# Designing a minibinder for a Thermincola DUF4911 protein

The target is a DUF4911 domain-containing protein from Thermincola, possibly just one domain of it.

Target sequence: MGRRYKGKFCNRIQPDMLGTGEVYYEVRVDTDKINFFTKILEAHERLAFVVQVDPARGTLGMLSTKSQEHELMQVLQSLPLKIEIL

Starting binder: QSEDEVLRAFMRANRIVNEISEDPVFSRTSDPRVARAIKRVRRRIREIRNYRGDLDRAYRELKRAIRDLLKYIKGYDPELVEELRKIAYAQ

A model of the two together, with the target as the first chain:
């Protein structure tokens, strides 16, 4: 899927772009929940920084850190949403 | 400026700002100037996520926000400060 979808800044993160202590996750949620999910992540921006969103597919890429990734996963698990880690 | 270069800068800035925010030294001192400067950096990071404005402007505004933050953290961890300087003064 190299380029994927339209937009000026639509490229997915590549592994060689990650710095020490950084991790990347792509997730999927129901398309009618994507805006709610994004707002939740904004409230937790120390845990996850959203780098791209595909509202039509309900997917988004997010950055976290090795030190925070466990807490991020606990938060995602606690949400009343179906979240698929891709 | 390539999209990759801008993305890398935002990725580094996001990590460093989060590390500063979680450092007990800064959270215990509660310096509002550092907190406001961090909030401004985070706002610029959010702008690229939302695909607002052009990429070159977003990059310039991120660098400006980091330069403002650097004024208040001169005595902080020199390695993190140097990483921020590399972003703020990139061409």
């Amino acid at each position: 899927m190299g380029r994927r979808y339209k937009g000026k800044f639509c490229n997915r993160i590549q592994p060689d772009m990650l710095g020490t202590g950084e991790v990347y996750y792509e997730v999927r949620v129901d398309t009618d929940k994507i805006n709610f999910f994004t707002k939740i992540l904004e409230a937790h921006e120390r845990l996850a920084f959203v780098v791209q969103v595909d509202p039509a597919r309900g997917t988004l890429g997010m950055l976290s850190t090795k030190s925070q990734e466990h807490e991020l996963m606990q938060v995602l698990q606690s949400l009343p949403l179906k979240i698929e880690i891709l | 400026q390539s999209e990759d270069e801008v993305l890398r800068a935002f990725m580094r800035a996001n990590r460093i700002v989060n590390e500063i925010s979680e450092d007990p030294v800064f959270s215990r001192t509660s310096d509002p100037r550092v907190a406001r400067a961090i909030k401004r950096v985070r706002r610029r990071i959010r702008e690229i996520r939302n695909y607002r404005g052009d990429l070159d402007r977003a990059y310039r505004e991120l660098k400006r926000a980091i330069r403002d933050l650097l004024k208040y953290i001169k005595g902080y961890d020199p390695e993190l400060v140097e990483e921020l300087r590399k972003i703020a003064y990139a061409q």

Every structure and every effect on binding described here comes from computation, not experiment.

## Around target Phe9 and Met17

Problem: Q1H+L7M changes binder Gln1, which has no steady target contact, and Leu7, which lies against target Phe9, Ile13 and Met17 from helix 1. What verdict describes the predicted effect on binding?

Solution: Decline. Met7 keeps those partners and adds target Val51, His1 makes no lasting contact, and binder Asn14 leaves target Phe49. The contacts do not clearly explain the drop.

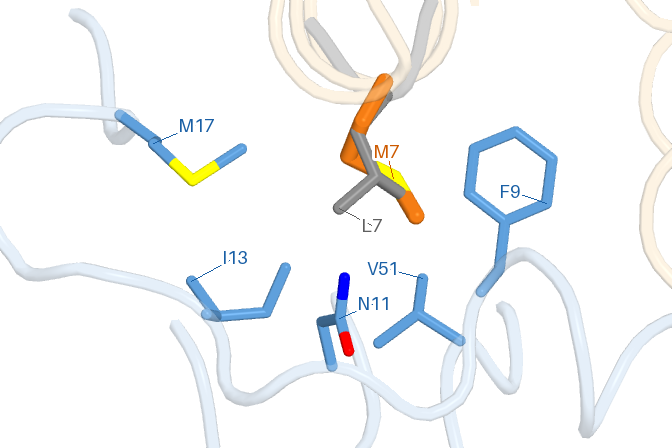
L7M near target Phe9, Ile13, Met17 and Val51; in close-ups, old side chains are gray, new ones orange and target residues blue. Throughout, dashed lines are the polar contacts of just the one model drawn; some don't hold up in repeat predictions, and the text doesn't count them.

Problem: L7I+R49S alters Leu7 along with Arg49 in helix 3, which forms a salt bridge with target Glu42 and touches Val50. Is this variant predicted to be the better binder?

Solution: No, far worse, with no reliable bound structure. Serine lacks arginine's reach and charge, and isoleucine branches closer to the backbone than leucine; either could matter.

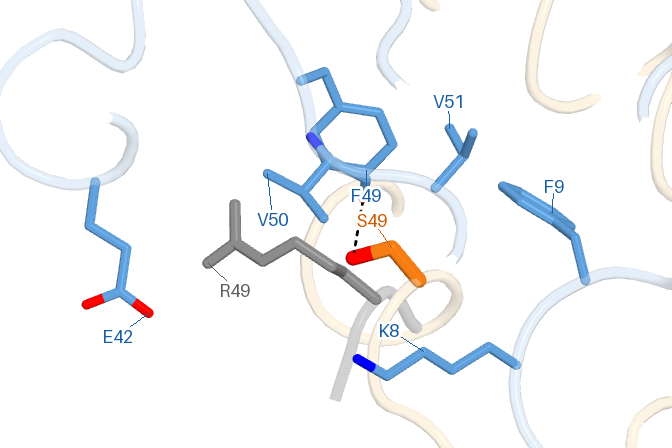
R49S near target Glu42, Phe49 and Val50.

Problem: Binder Met11 nestles among target Ile13, Met17, Leu18 and Leu63, while binder Arg12 bonds to the Met17 backbone and pairs with target Glu22. Is modelled binding diminished in M11N+R12F?

Solution: Yes, severely, and the binder's placement becomes uncertain. A polar amide among greasy residues and a phenyl ring beside an acid are both plausible mismatches.

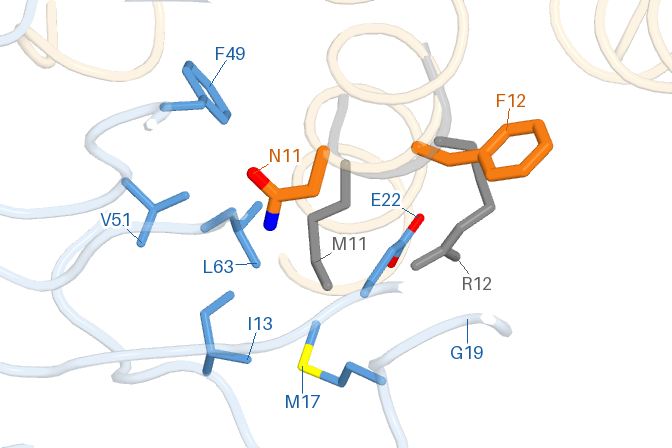
M11N+R12F overlaid on the earlier pose, near target Ile13, Met17, Glu22 and Leu63.

Problem: I48V+Y51F trims binder Ile48, which rests on target Phe9, and Tyr51, a loop residue grazing target Tyr5. What is the expected consequence for binding?

Solution: Decline, and a large one. No dependable complex emerges. Only a methyl and a hydroxyl are removed, and the known contacts leave the size of the effect unexplained.

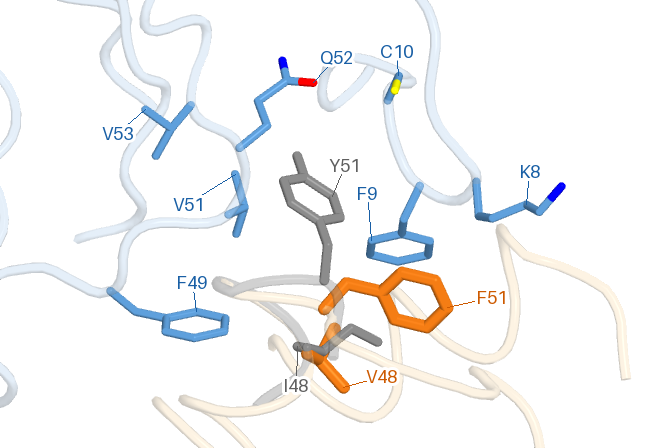
I48V+Y51F overlaid on the earlier pose, near target Lys8, Phe9 and Phe49.

Problem: Binder Glu3 leans on target Phe9, and binder Ile45 on target Phe49. Should we predict a better binder from E3A+I45A?

Solution: No, a much worse one, without a trustworthy pose. Alanine probably covers these aromatic rings poorly, though we cannot tell which mutation costs more.

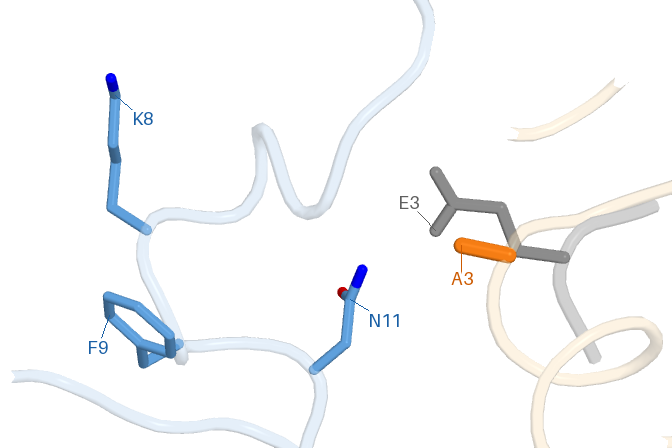
E3A near target Lys8, Phe9 and Asn11.

## Helix 1 beside target Leu63 and Glu22

Problem: M11I+I48V changes binder Met11, amid target Ile13, Met17, Leu18 and Leu63, and binder Ile48, against target Phe9. Is predicted binding diminished?

Solution: No, it is greatly enhanced, and this variant becomes the current lead. Ile11 exchanges target Met17 for Glu22, while Val48 stays on Phe9. Binder Phe10 now meets target Phe49, Val51 and Leu63, although binder Arg49 leaves Val50.

The more compact side chains may let Phe10 settle onto this hydrophobic surface. Neither mutation can take sole credit, and the earlier I48V+Y51F shows that Val48 alone guarantees nothing.

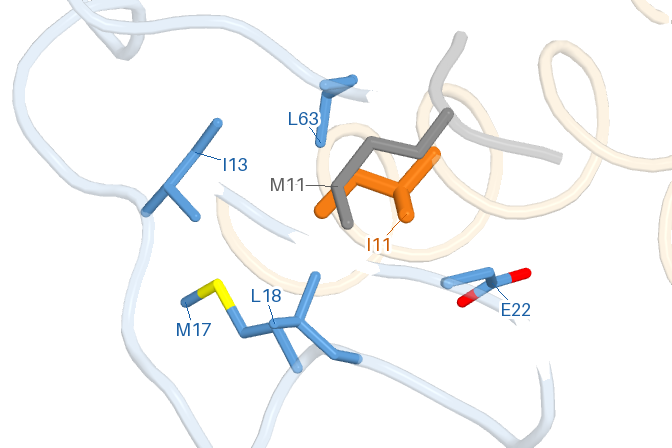
M11I near target Ile13, Leu18, Glu22 and Leu63.

Problem: I11M+R12Y replaces binder Ile11, which touches target Ile13, Leu18, Glu22 and Leu63, and binder Arg12, which holds target Glu22 and the Met17 backbone. Which word sums up the computed change in binding?

Solution: Decline, a steep one, with no convincing placement. Methionine may undo the recent fit, but the starting binder docked with it, so suspicion also falls on losing arginine's salt bridge.

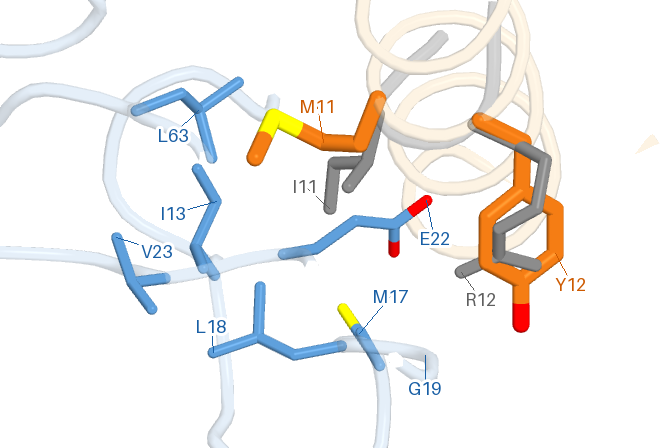
I11M+R12Y overlaid on the earlier pose, near target Met17, Leu18, Glu22 and Leu63.

Problem: I11V+R15P shortens Ile11 and replaces binder Arg15, which pairs with target Glu22, bonds to the Thr20 backbone and brushes Gly21 and Thr65. Is it predicted to beat the current lead?

Solution: No, it is far worse, and its pose is unresolved. Proline lacks the backbone hydrogen that a helix needs and probably distorts helix 1; valine may also underfill its site.

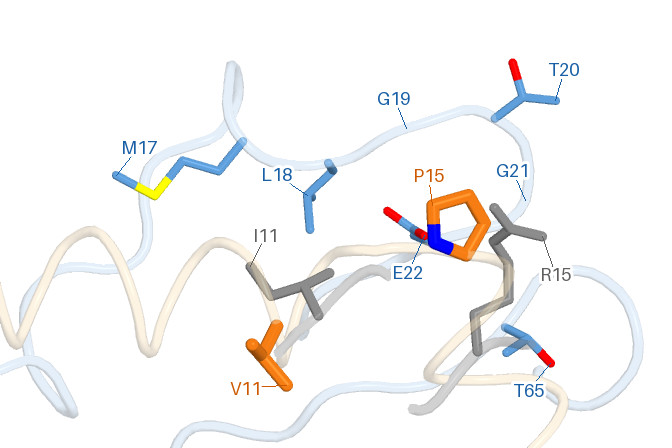
I11V+R15P overlaid on the earlier pose, near target Leu18, Thr20, Glu22 and Thr65.

Problem: Binder Arg8 forms a salt bridge with target Asp16 and lies along Met17, close to Ile11's hydrophobic site. Does R8N+I11V diminish expected binding?

Solution: Yes, sharply, leaving no credible complex. Neutral asparagine cannot form that salt bridge. Both Val11 variants fare badly, but each carries another mutation, so valine's share is unknown.

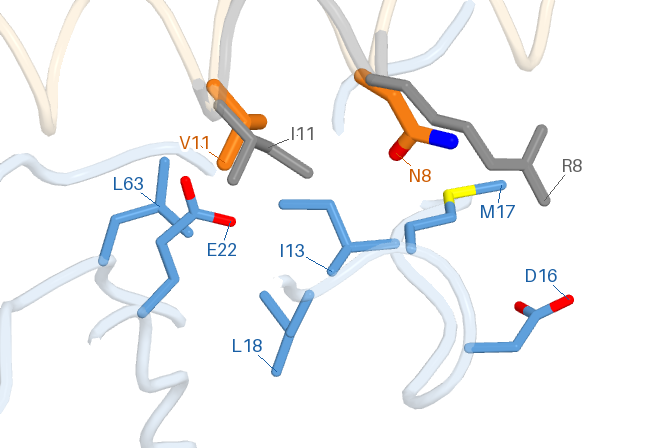
R8N+I11V overlaid on the earlier pose, near target Ile13, Asp16, Met17 and Leu63.

Problem: R8P+R15I replaces the binder arginines that pair with target Asp16 and Glu22. What is the prediction for binding?

Solution: Decline, by a wide margin. The binder finds no assured position. Neither replacement carries a charge, and proline is likely to disturb the helix too.

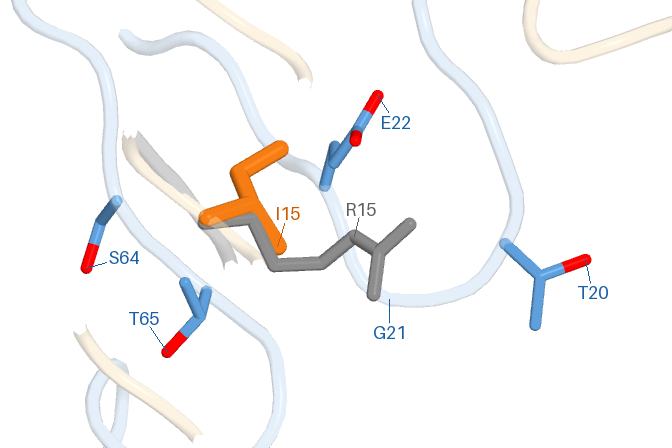
R15I overlaid on the earlier pose, near target Thr20, Glu22 and Thr65.

Problem: F10P+R15Q changes binder Phe10, which contacts target Phe9, Phe49, Val51 and Leu63, and Arg15, a partner of target Glu22. Is this the better binder in the model?

Solution: No, it is much worse, and its docking is doubtful. Glutamine can hydrogen-bond but has no charge, while proline removes a central ring and presumably strains the helix.

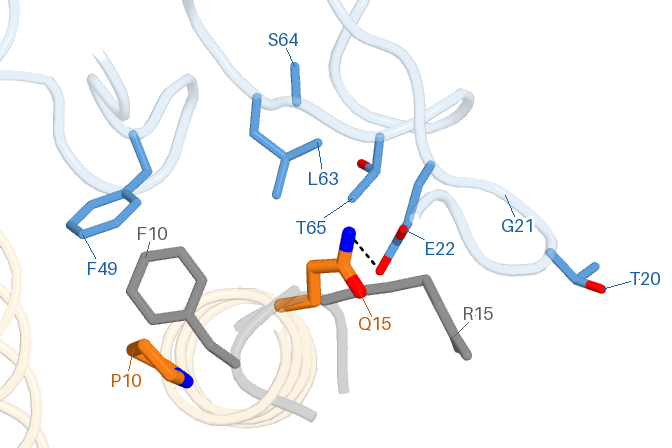
F10P+R15Q near target Glu22, Phe49, Leu63 and Thr65.

## Target Phe49 and the surrounding backbone

Problem: Binder Asn14 and Ile45 both touch target Phe49, from helices 1 and 3. Is computed binding diminished in N14D+I45V?

Solution: Yes, heavily, with no firm pose to inspect. Aspartate may be costly to bury against an aromatic ring, and valine may fall short of it.

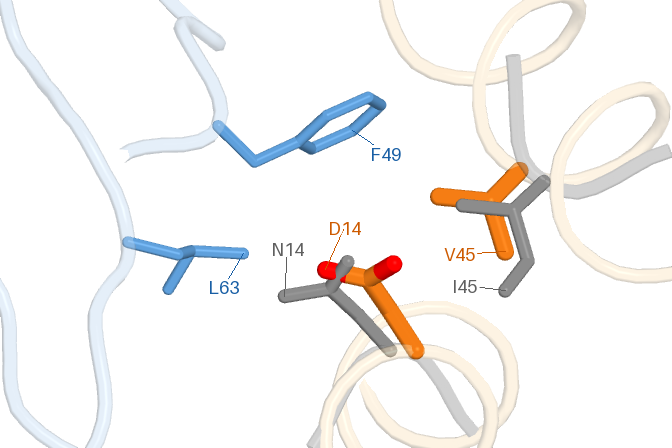
N14D+I45V overlaid on the earlier pose, near target Phe49 and Leu63.

Problem: N14Y+N50D changes binder Asn14, on target Phe49, and binder Asn50, which only skims target Arg4 and Tyr5. What happens to predicted binding?

Solution: Improvement, so this variant becomes the current lead. Tyr14 spreads across target Phe49, Leu63 and Ser64 and hydrogen-bonds to the backbone of Glu45 and Ala48. Asp50 rests against target Arg4 and bonds to the Tyr5 backbone. Binder Glu22 trades its salt bridge with target Arg46 for a hydrogen bond to Ser67.

Tyrosine seems to suit a hydrophobic surface edged by backbone groups, and aspartate a basic neighbor. Either or both may supply the gain.

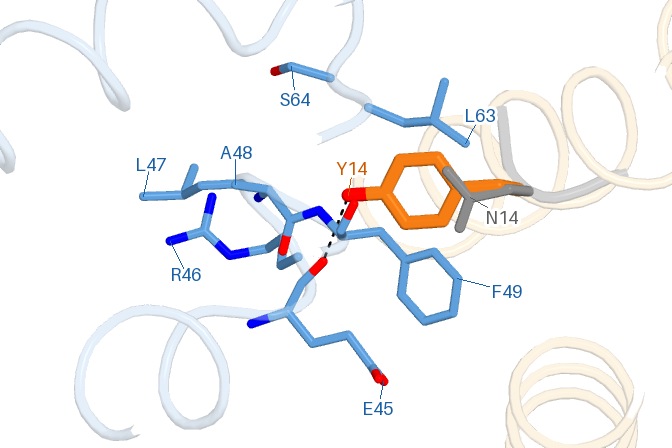
N14Y near target Glu45, Ala48, Phe49, Leu63 and Ser64.

## Along the binder's helices

Problem: Binder Leu7 now touches target Phe9, Arg12 and Met17, while Ser27 in helix 2 has no persistent target partner. Is L7M+S27R predicted to be the better binder?

Solution: No, it is comparable, and the current lead stays. Met7 adds target Cys10 and Ile13, Arg27 finds no steady partner, and binder Glu22 loses its packing against target Gln68. As with the earlier Met7 variant, touching more residues need not mean stronger predicted binding.

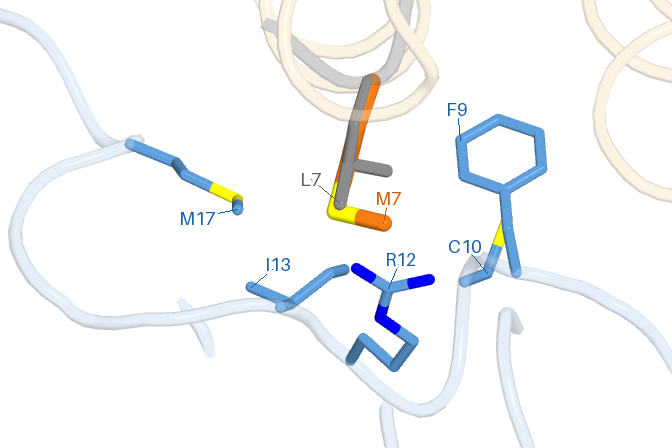
L7M near target Phe9, Cys10, Arg12, Ile13 and Met17.

Problem: Binder Arg8 holds target Asp16 by both charge and backbone and touches Met17; binder Tyr14 bonds to the backbone of target Glu45 and Ala48. Does R8Y+Y14F diminish modelled binding?

Solution: Yes, it does. Tyr8 retains only target Met17, and Phe14 still covers Phe49, Leu63 and Ser64 but loses the backbone bonds. Binder Asn18 gains a hydrogen bond to target Gln68, while binder Asp4 leaves Met17. Since both new rings still pack, the lost polar links are the likely cause.

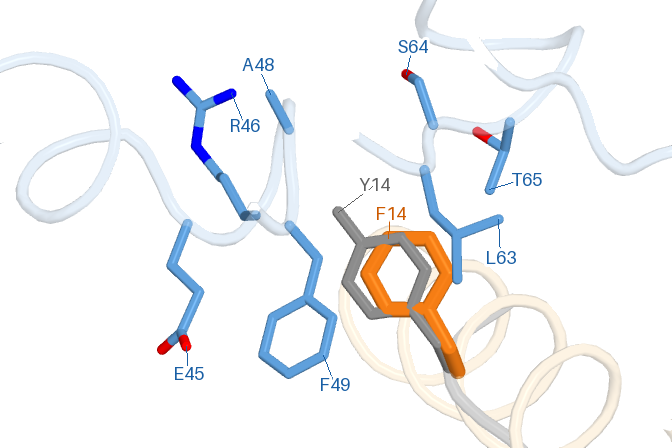
Y14F near target Glu45, Ala48, Phe49 and Leu63.

Problem: L7N+D50A replaces binder Leu7, beside target Phe9, Arg12 and Met17, and binder Asp50, which engages target Arg4 and the Tyr5 backbone. What verdict fits the expected effect on binding?

Solution: Decline, a major one, with no reliable complex. Asparagine probably suits Leu7's oily surroundings poorly, and alanine has no side-chain group for hydrogen bonding.

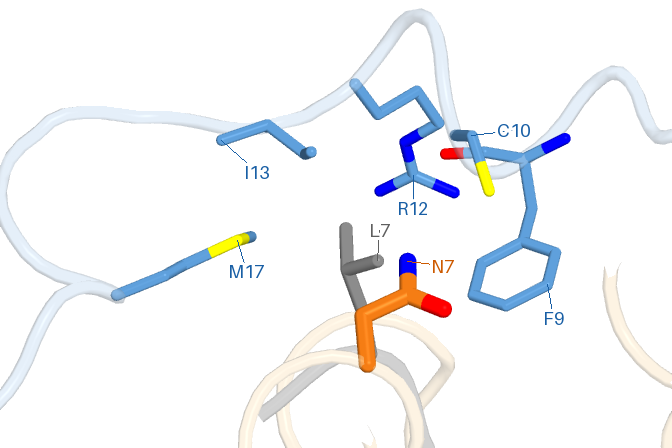
L7N overlaid on the earlier pose, near target Phe9, Arg12 and Met17.

Problem: R15L+L55V changes binder Arg15, which engages target Thr20, Gly21, Glu22 and Thr65, and Leu55 in helix 4, which sits on target Phe9. Do we predict a better binder?

Solution: No, a far worse one. Leu15 merely touches target Glu22, without the salt bridge or the Thr20 bond, while Val55 stays on Phe9. Binder Phe10 shifts from target Cys10 to Phe9, and binder Asp4 and Ile11 leave target Met17 and Leu18, respectively.

New contacts from binder Tyr51 and Arg52 to target Lys8 and Lys6 evidently do not compensate. Losing Arg15 is the likelier cause, consistent with every variant that replaces it, though none does so alone.

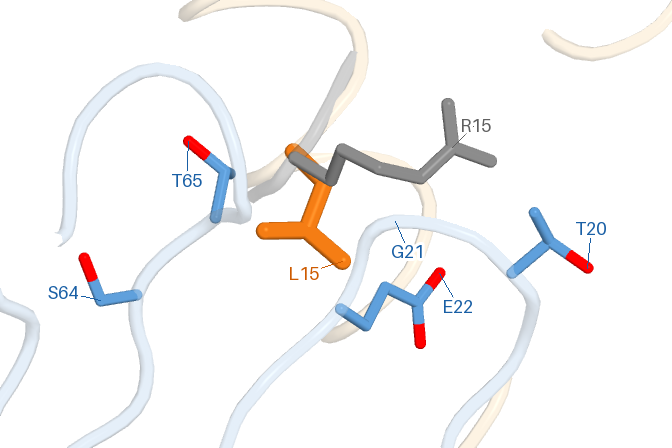
R15L near target Thr20, Gly21, Glu22 and Thr65.

Problem: I11W+Y14K replaces binder Ile11, among target Ile13, Leu18, Glu22 and Leu63, and binder Tyr14, which covers target Phe49 and bonds to nearby backbone. Is predicted binding diminished?

Solution: Yes, drastically, and the pose cannot be trusted. Tryptophan may be too bulky for isoleucine's space, while lysine brings a charge to the surface that tyrosine's ring covered.

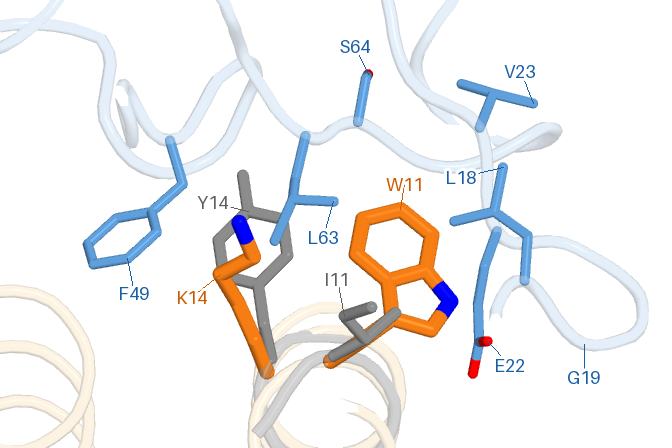
I11W+Y14K overlaid on the earlier pose, near target Leu18, Glu22, Phe49 and Leu63.

## The whole interface

The best design overall carries M11I+N14Y+I48V+N50D. It is predicted to bind far better than the starting binder, with a confidently modelled interface.

Final binder: QSEDEVLRAFIRAYRIVNEISEDPVFSRTSDPRVARAIKRVRRRIREVRDYRGDLDRAYRELKRAIRDLLKYIKGYDPELVEELRKIAYAQ

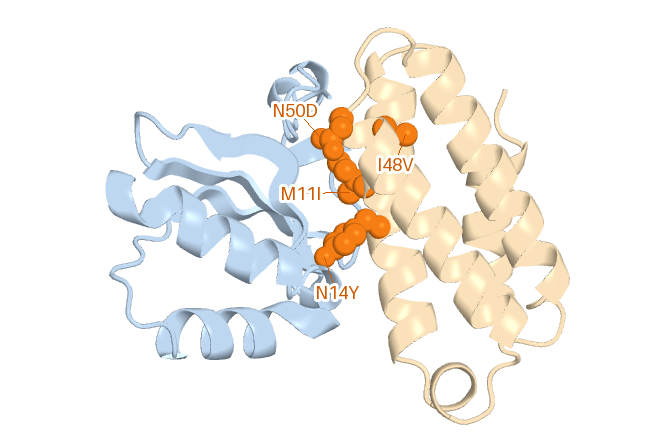
The final complex, with the target pale blue, the binder pale orange and side chains that differ from the start as orange spheres.

Because the mutations come in pairs, preferences at single positions remain inferences. The predictions favor a hydrophobic center on binder helix 1: leucine at 7, phenylalanine at 10, isoleucine at 11 and tyrosine at 14. Together these cover target Phe9, Ile13, Met17, Leu18, Phe49 and Leu63, with tyrosine also bonding to target backbone.

Around that center, they favor binder arginines at 8, 12 and 15, facing target Asp16, Glu22 and the backbone between them. From the other helices, they favor Ile45 and Arg49 on target Phe49, Val48 and Leu55 on target Phe9, and Asp50 by target Arg4 and Tyr5.

They argue against proline in helix 1, small polar or charged residues in the hydrophobic center, great bulk at binder position 11, and neutral replacements for the arginines that meet the target's acids.